Designing a minibinder against a DUF302 domain-containing protein

Our target is a DUF302 domain-containing protein from a Dehalococcoidia bacterium, possibly just one domain of it: MSASSVEERPFALRRTASFDFIEGLNRTKEALREQGFDIATTLDASGALGHTCTILGVCDGDLLRRALEAHPDAGALLPCSVAVHASGDGIVVEAVDPTATLGGVGNEELTAIAAEVRERLANALARIPAGSR

We start from this 88-residue minibinder: SRYLERAKELFREYLKAVAERPGGKEFLQKILDAIDTDQDAEIFINALVNEQKRKGKPLKLSDGDRDELRDFILSEAAQERAALAAEQ

Here is the predicted structure of the unmutated complex.
């Protein structure tokens, strides 16, 4: 990972940016779509947490098909979660590290898929602008 | 209620603030395109409510107020999208 903006965490990739929440959420969606992901699910977690958070489930049809063909249990591990939190005057974005989920199955094909998806998630987070100015 | 009217005002102020930034009309278009469903509007409402609470200015919205605000946000976003399209 060449970008200092993306931080590796246990089971997750993390990025911060200086946007208000609405702008940051939209910038995150745009970055994910640029990497070929669809936003398959959206969960507004704000009510449960008492602070602003949206959790996105990201996937694409080819990824889903390949994973389920490799191992039927892959359905329990998809779509990949990306959480966007309001944090002070900015946002924090955290994407699951799929090598910790899909890669944990022990299936060789899922391990390869997990590495591909991780690279695309890392690229998406790295391309989120640092802030609105 | 007065809280509902304040929330509507804050939504309009937010869109105006976005539009007034350098390059803001392009980004305003992206925000407006992202406000398409009831859930999209609810995400905005929760973000607004939580921010006002953090600032010590809580918006005391009834369930009816929230329903009306959701409809208002969707309607305003549609109108603003149409206005931007007309400028093209």
């Amino acid at each position: 990972m060449s970008a200092s903006s993306v931080e590796e965490r246990p089971f997750a990739l993390r990025r911060t940016a200086s946007f208000d929440f609405i702008e940051g959420l939209n910038r995150t969606k745009e970055a994910l779509r640029e990497q070929g992901f669809d936003i398959a699910t959206t969960l507004d977690a704000s009510g449960a947490l008492g602070h602003t958070c949206t959790i996105l489930g990201v996937c694409d049809g080819d990824l889903l098909r390949r994973a389920l063909e490799a191992h039927p249990d892959a359905g329990a591990l998809l779509p990949c979660s990306v959480a966007v939190h309001a944090s002070g005057d900015g946002i924090v974005v955290e994407a699951v590290d799929p090598t910790a989920t899909l890669g944990g199955v022990g299936n060789e094909e899922l391990t390869a898929i997990a590495a591909e998806v991780r690279e695309r998630l890392a690229n998406a987070l790295a391309r989120i602008p640092a802030g609105s100015r | 209620s007065r809280y509902l009217e304040r929330a509507k005002e804050l939504f309009r102020e937010y869109l105006k603030a976005v539009a007034e930034r350098p390059g803001g009309k392009e980004f305003l278009q992206k925000i407006l395109d992202a406000i398409d469903t009831d859930q999209d509007a609810e995400i905005f409402i929760n973000a607004l409510v939580n921010e006002q609470k953090r600032k010590g200015k809580p918006l005391k919205l009834s369930d009816g107020d929230r329903d009306e605000l959701r409809d208002f946000i969707l309607s305003e976003a549609a109108q603003e999208r149409a206005a931007l399209a007309a400028e093209q």

Let's look at the site. On one side, a target helix presents the hydrophobic Ile22 amid charged neighbours: Glu23, Arg27, Glu30 and, in the loop just before it, Asp20. On the other side is a mostly polar surface that includes Thr42, Asp44, Ser46 and the loop from Gly50 to Thr52.

The binder meets the first region with Tyr14 from helix 1, Arg21 from a loop, Phe27, Lys30 and Ile31 from helix 2, and Phe44 and Ala47 from helix 3. Helix 3 also runs along the polar surface, and its Arg54 forms a salt bridge with target Asp89.

Every structure and binding effect here is inferred by computation, with nothing observed in an experiment. Each candidate is made from the best design so far and compared with it.

1. We begin with Ala47 to Ser, in the binder's helix 3, and the candidate ranks better. Alanine rests against target Ile22, while serine keeps that contact and also reaches target Phe21. No hydrogen bond to the target appears, so the benefit may come from a slightly snugger fit by a side chain that is still small. We carry Ser47 forward.

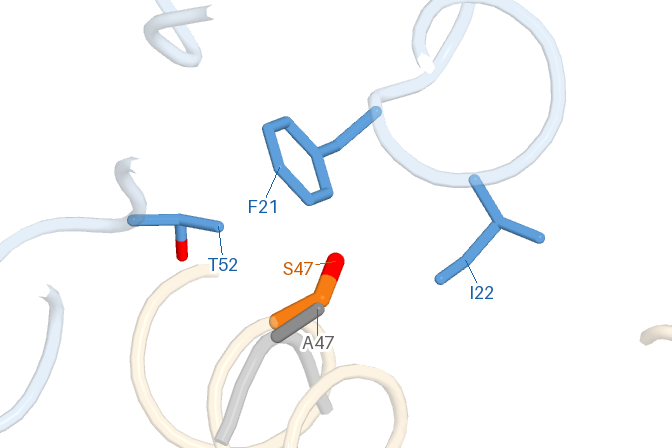
Binder Ala47 to Ser, with the old side chain in gray, the new one in orange, and target Phe21, Ile22 and Thr52 in blue. Only one of the repeated predictions is pictured each time, with dashes for its possible hydrogen bonds; the description keeps to bonds found in a majority of the models.

2. One turn back along that helix, Ile43 to Val ranks far worse. Isoleucine lies against target Asp44, but with valine the binder cannot be placed on the target with confidence. Valine is only one carbon smaller, which suggests that the extra reach matters, although we have no reliable new contacts to check that against. Ile43 stays.

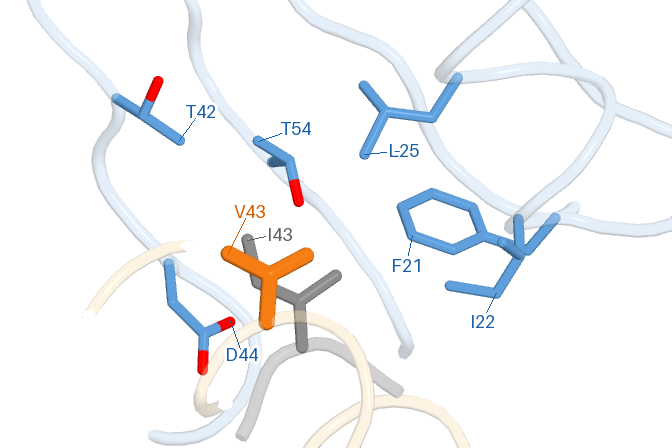
Binder Ile43 to Val, with target residues including Leu25, Thr42 and Asp44.

3. In helix 2 we try Phe27 to Arg, and predicted affinity is far higher. The phenylalanine lies against target Glu23 and target Arg27. The new arginine still touches Glu23 and adds a salt bridge to it, though it brings a positive charge near the target's Arg27, as does binder Lys30. Elsewhere, binder Arg21 gains a salt bridge to target Asp20 and binder Ile31 meets target Glu23, while binder Ser47 loosens against target Phe21 and Ile22. Better pairing with the acidic patch plausibly outweighs the costs. We keep this mutation.

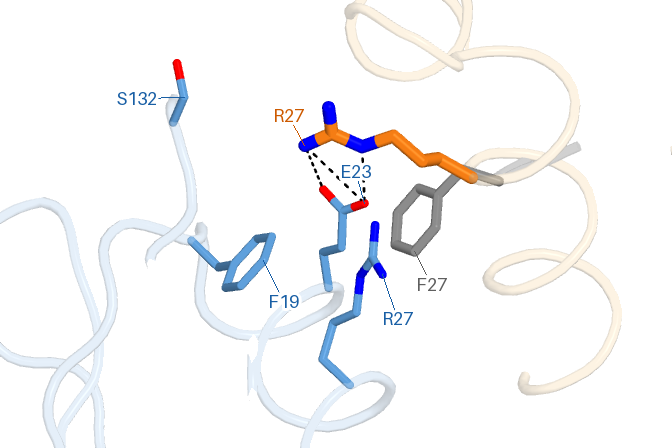
Binder Phe27 to Arg, beside target Phe19, Glu23, Arg27 and Ser132.

4. Arg21 to His, in the loop after the binder's first helix, has a negative predicted effect. Arginine forms salt bridges with target Asp20 and Glu23, whereas histidine makes no lasting contact with the target. Being shorter and mostly uncharged at neutral pH, it is probably a poorer partner for these carboxylates. We stay with arginine.

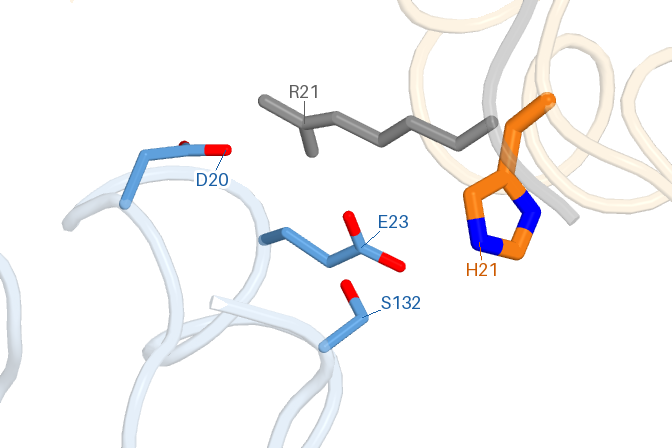
Binder Arg21 to His, with target Asp20, Glu23 and Ser132.

5. Now we reverse a charge on the binder with Arg27 to Glu, and the candidate ranks worse. Glutamate still touches target Glu23, but the salt bridge there gives way to a meeting of like charges. It pairs with the target's Arg27 instead, and binder Ile31 loses contact with Glu23. Of those neighbouring target charges, the acid seems the more rewarding one to complement. The binder keeps Arg27.

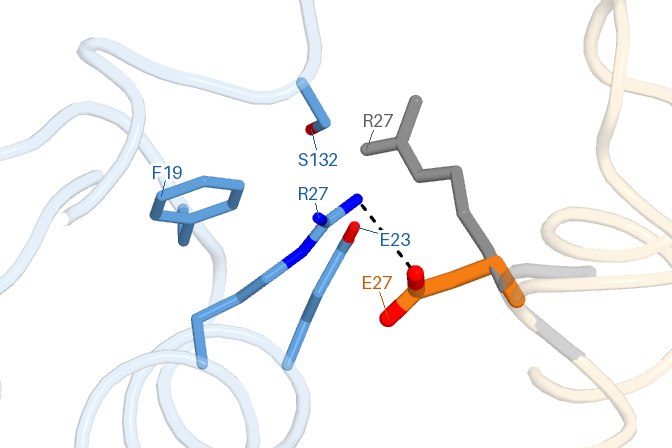
Binder Arg27 to Glu, with target Phe19, Glu23, Arg27 and Ser132.

6. With Tyr14 to Lys, in helix 1, predicted affinity is far lower. Tyrosine hydrogen-bonds to target Asp20 and lies against both Asp20 and Ile22, while lysine only grazes Asp20. A positive charge near an acid sounds attractive, but a flexible chain apparently cannot stand in for a broad ring with a hydroxyl. Tyr14 remains.

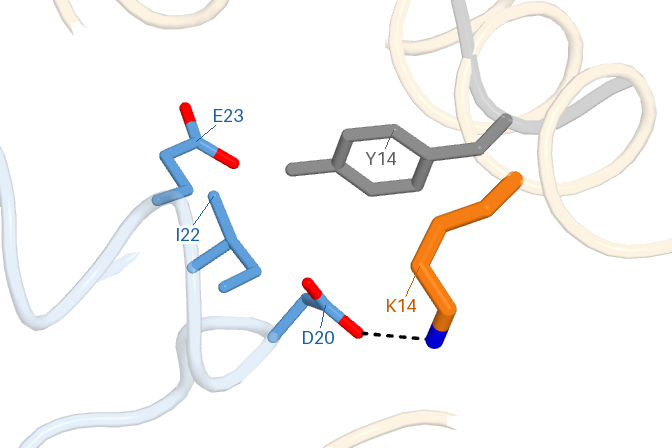
Binder Tyr14 to Lys, near target Asp20, Ile22 and Glu23.

7. Back in helix 3, Phe44 to Gln ranks far worse. Both side chains touch target Ile22, and binder Ile31 even gains a contact with it, so the contacts alone don't explain the drop. One possibility is that a polar amide covers this hydrophobic residue much less favorably than a phenyl ring does. We retain Phe44.

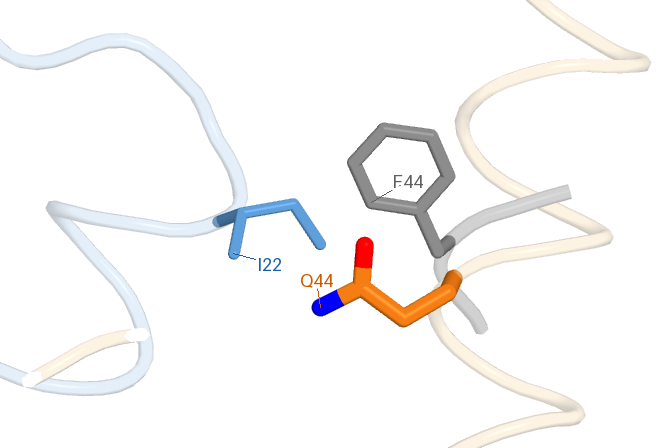
Binder Phe44 to Gln, beside target Ile22.

8. Arg6 to Glu, early in helix 1, leaves the ranking about the same. Neither side chain has a persistent contact with the target, which is probably why even a charge reversal passes with so little effect. With nothing gained, the best design so far keeps Arg6.

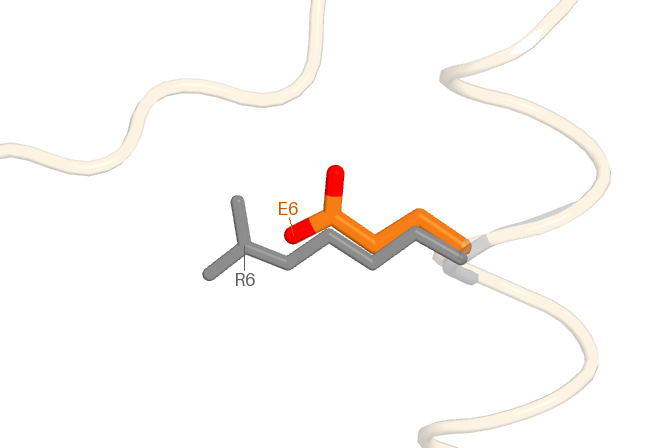
Binder Arg6 to Glu, with no target residue close enough to draw.

9. We return to the binder's loop for Arg21 to Lys, and predicted affinity is essentially unchanged. Arginine's salt bridges with target Asp20 and Glu23 give way to glancing contacts. Set beside the histidine result, this suggests that a long, positively charged side chain near the acids matters more than the exact bridges. Arg21 stays in place.

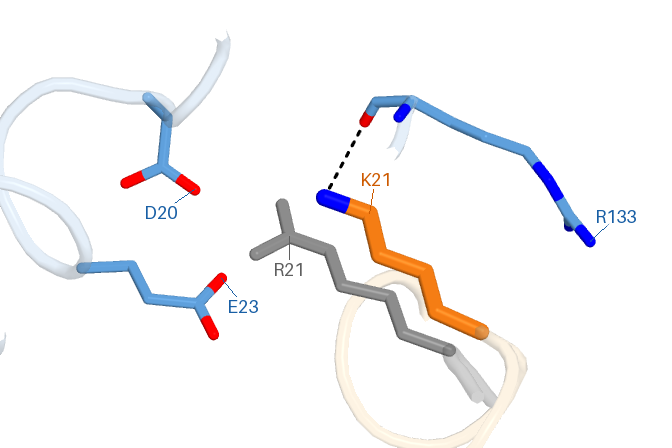
Binder Arg21 to Lys, with target Asp20, Glu23 and Arg133.

10. For Asn50 to Arg, in helix 3, the predicted effect is neutral. Asparagine hydrogen-bonds to target Thr52, whereas arginine lies along target Ser46 and His51. Meanwhile, binder Lys30 comes to rest against target Arg27, and binder Ile43 trades target Asp44 for Leu25. The gains and losses may simply cancel, and we don't adopt the mutation.

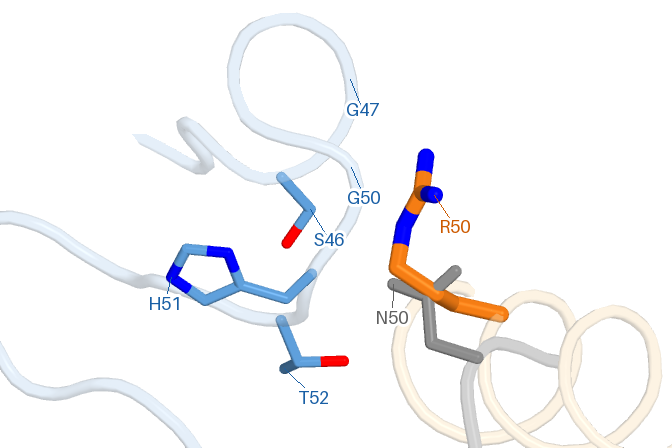
Binder Asn50 to Arg, with target Ser46, Gly47, Gly50, His51 and Thr52.

11. Next comes the binder's Arg27 to Tyr, which ranks worse. Tyrosine touches target Glu23 and Arg27 and hydrogen-bonds to the Glu23 backbone, but the salt bridge is gone, as is binder Ile31's contact with Glu23. Binder Arg21 gains a hydrogen bond to target Ser132, and binder Lys30 is no longer close to the like charge of target Arg27. These compensations seem insufficient to replace a positive charge facing Glu23, so arginine stays.

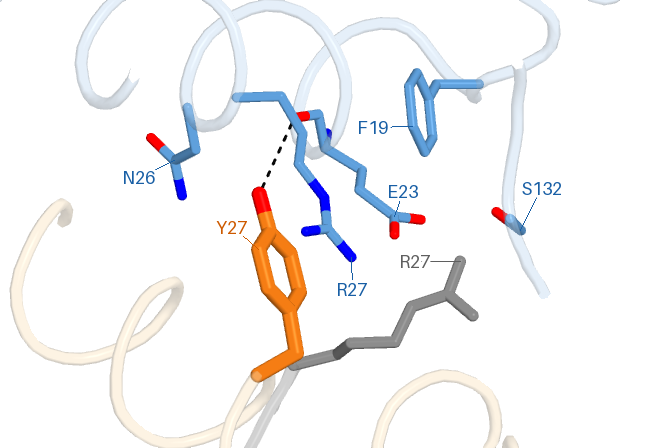
Binder Arg27 to Tyr, among target residues including Glu23, Asn26 and Arg27.

12. Ser47 to Leu, in helix 3, has a strongly negative predicted effect. In the best design so far, serine only brushes target Phe21, Ile22 and Thr52. With leucine, no reliable arrangement of the complex emerges. Since alanine and serine are both accommodated, the likely reading is that this space is too tight for a bulky, branched side chain. We keep Ser47.

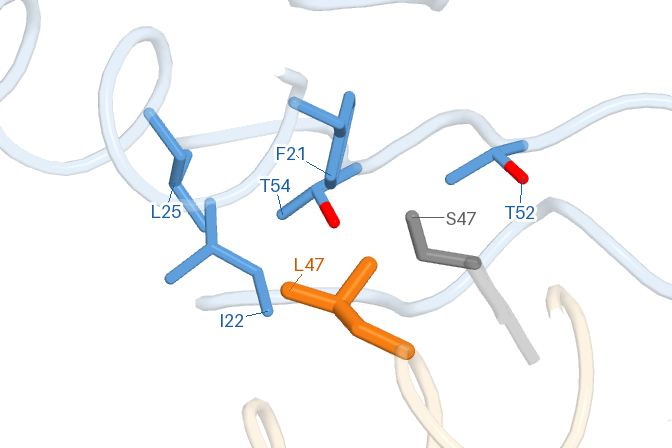
Binder Ser47 to Leu, with target Phe21, Ile22, Leu25, Thr52 and Thr54.

13. Near the start of helix 3, Gln39 to Leu ranks about the same. Glutamine rests against target Thr42 and hydrogen-bonds to its backbone. Leucine keeps the packing but cannot make that bond, so the bond looks dispensable, or perhaps nonpolar contact makes up for it. We leave Gln39 as it is.

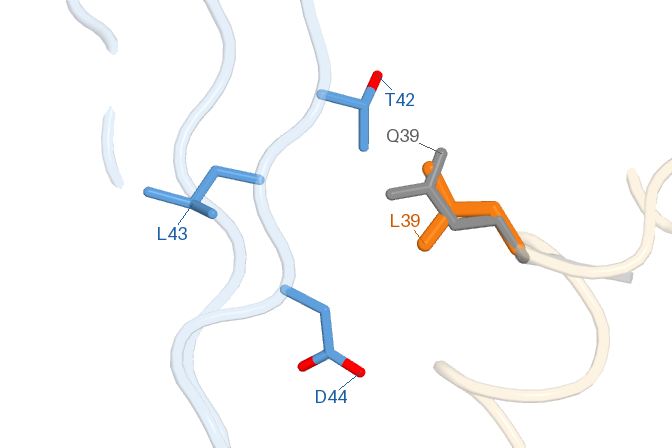
Binder Gln39 to Leu, alongside target Thr42, Leu43 and Asp44.

14. At the same position, Gln39 to Asp lowers predicted affinity. Aspartate loses both the hydrogen bond and the packing at target Thr42, and finds no other steady partner. Given that leucine is tolerated, the lost packing is the likelier cause, and a negative charge may also be unwelcome near the strand carrying target Asp44. Glutamine stays.

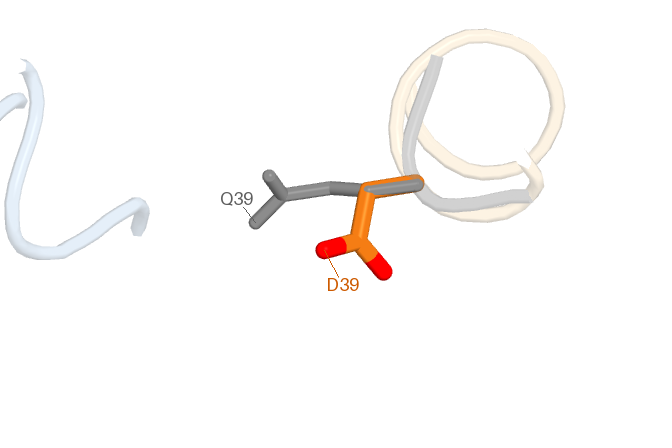
Binder Gln39 to Asp, with the old binder laid onto the new pose and no target residue close enough to draw.

15. Further along helix 3 we try Asn50 to Phe, and the predicted effect is positive. The hydrogen bond to target Thr52 goes, and the ring settles against target Ser46, Gly50 and His51. Glycine leaves its backbone accessible, so a flat ring may fit this surface better than either asparagine or the flexible arginine does. Phe50 joins the best design so far.

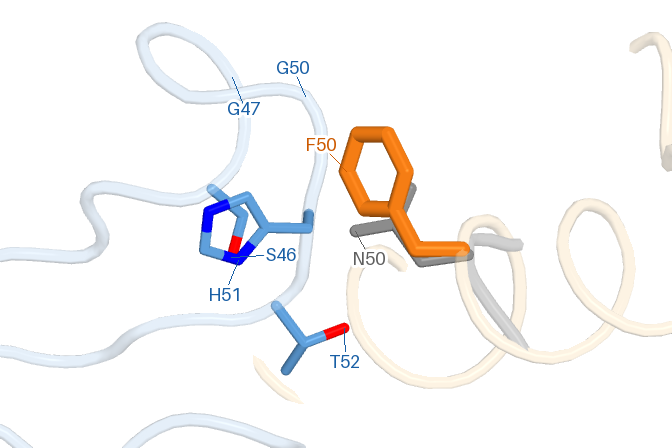
Binder Asn50 to Phe, with target Ser46, Gly47, Gly50, His51 and Thr52.

16. Val18 to Ala, in helix 1, ranks worse. Neither residue holds a contact with the target, but nearby binder Arg21 loses its salt bridge to target Asp20. Valine may support the local structure that positions the loop. Because lysine at position 21 manages without firm bridges, that lost contact is probably not the whole explanation. We retain Val18.

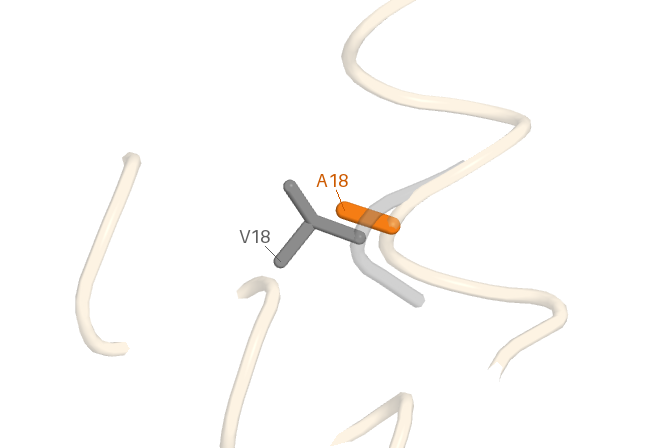
Binder Val18 to Ala, with no target residue near enough to show.

17. One turn earlier, Tyr14 to Asn ranks far worse. Tyrosine supplies a hydrogen bond to target Asp20 and packing against Asp20 and Ile22, while the asparagine candidate yields no trustworthy placement on the target. Asparagine can form hydrogen bonds too, so this result, like the lysine one, hints that the ring's size and reach matter. Tyr14 stays.

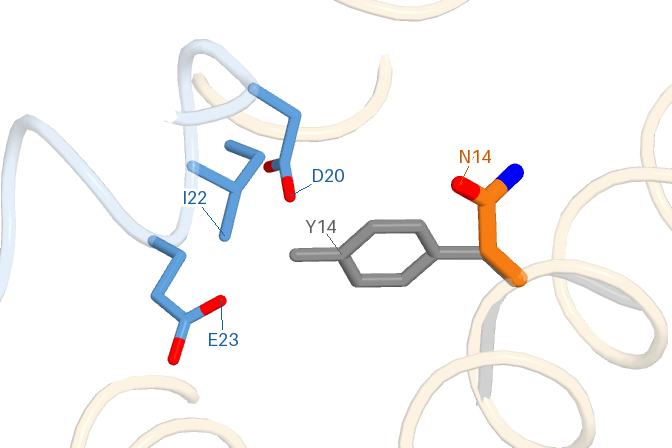
Binder Tyr14 to Asn, with the variant laid onto the earlier design's pose beside target Asp20, Ile22 and Glu23.

18. With Phe50 to Tyr, in helix 3, predicted affinity hardly moves. Both rings lie against target Ser46, Gly50 and His51, and the added hydroxyl makes no new hydrogen bond to the target. This fits the idea that the aromatic surface is what counts here. We keep Phe50.

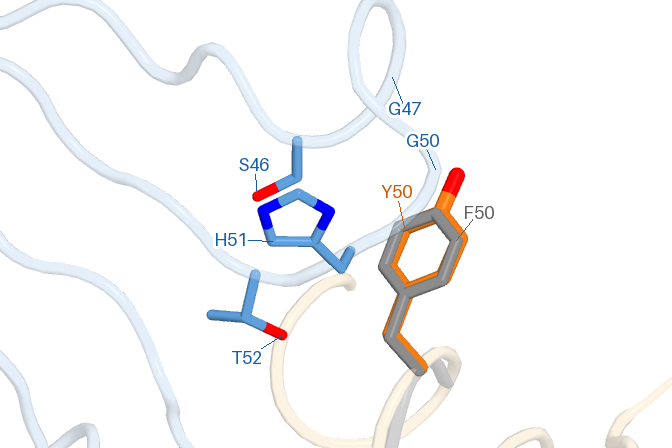
Binder Phe50 to Tyr, with target Ser46, Gly47, Gly50, His51 and Thr52.

That leaves candidate 15 as the best design overall, carrying Phe27 to Arg, Ala47 to Ser and Asn50 to Phe. It ranks far better than the starting design, and its interface is predicted with confidence.

Here is its sequence: SRYLERAKELFREYLKAVAERPGGKERLQKILDAIDTDQDAEIFINSLVFEQKRKGKPLKLSDGDRDELRDFILSEAAQERAALAAEQ

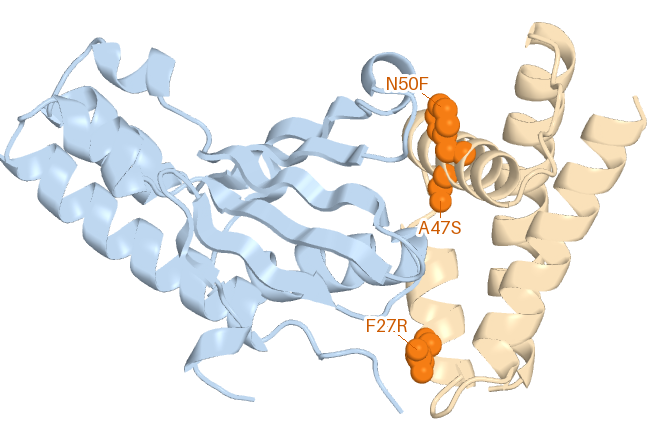
The whole final complex, with the target in pale blue, the binder in pale orange, and the side chains that differ from the start as orange spheres.

So what does this target want from a binder? Around target Ile22, the predictions favor aromatic cover from binder Tyr14 and Phe44, with a small serine at position 47. Facing target Asp20 and Glu23, they favor positive charge: arginine at binder position 27, and arginine or lysine at 21. Along the binder's helix 3, they favor glutamine or leucine at 39 to reach target Thr42, isoleucine at 43 against target Asp44, and phenylalanine or tyrosine at 50 against target Ser46, Gly50 and His51. Binder Lys30, Asn46 and Arg54 add modelled polar contacts with target Glu30, Asp44 and Asp89, respectively, though no candidate tests their worth.

As for what to avoid in the binder, the largest predicted losses come from trading the rings at 14 or 44 for nonaromatic polar side chains, shortening Ile43, or putting bulk at 47. The predictions also argue against removing the positive charge at 21 or 27, placing a short acid at 39, and trimming Val18, which seems to matter even without a steady contact with the target.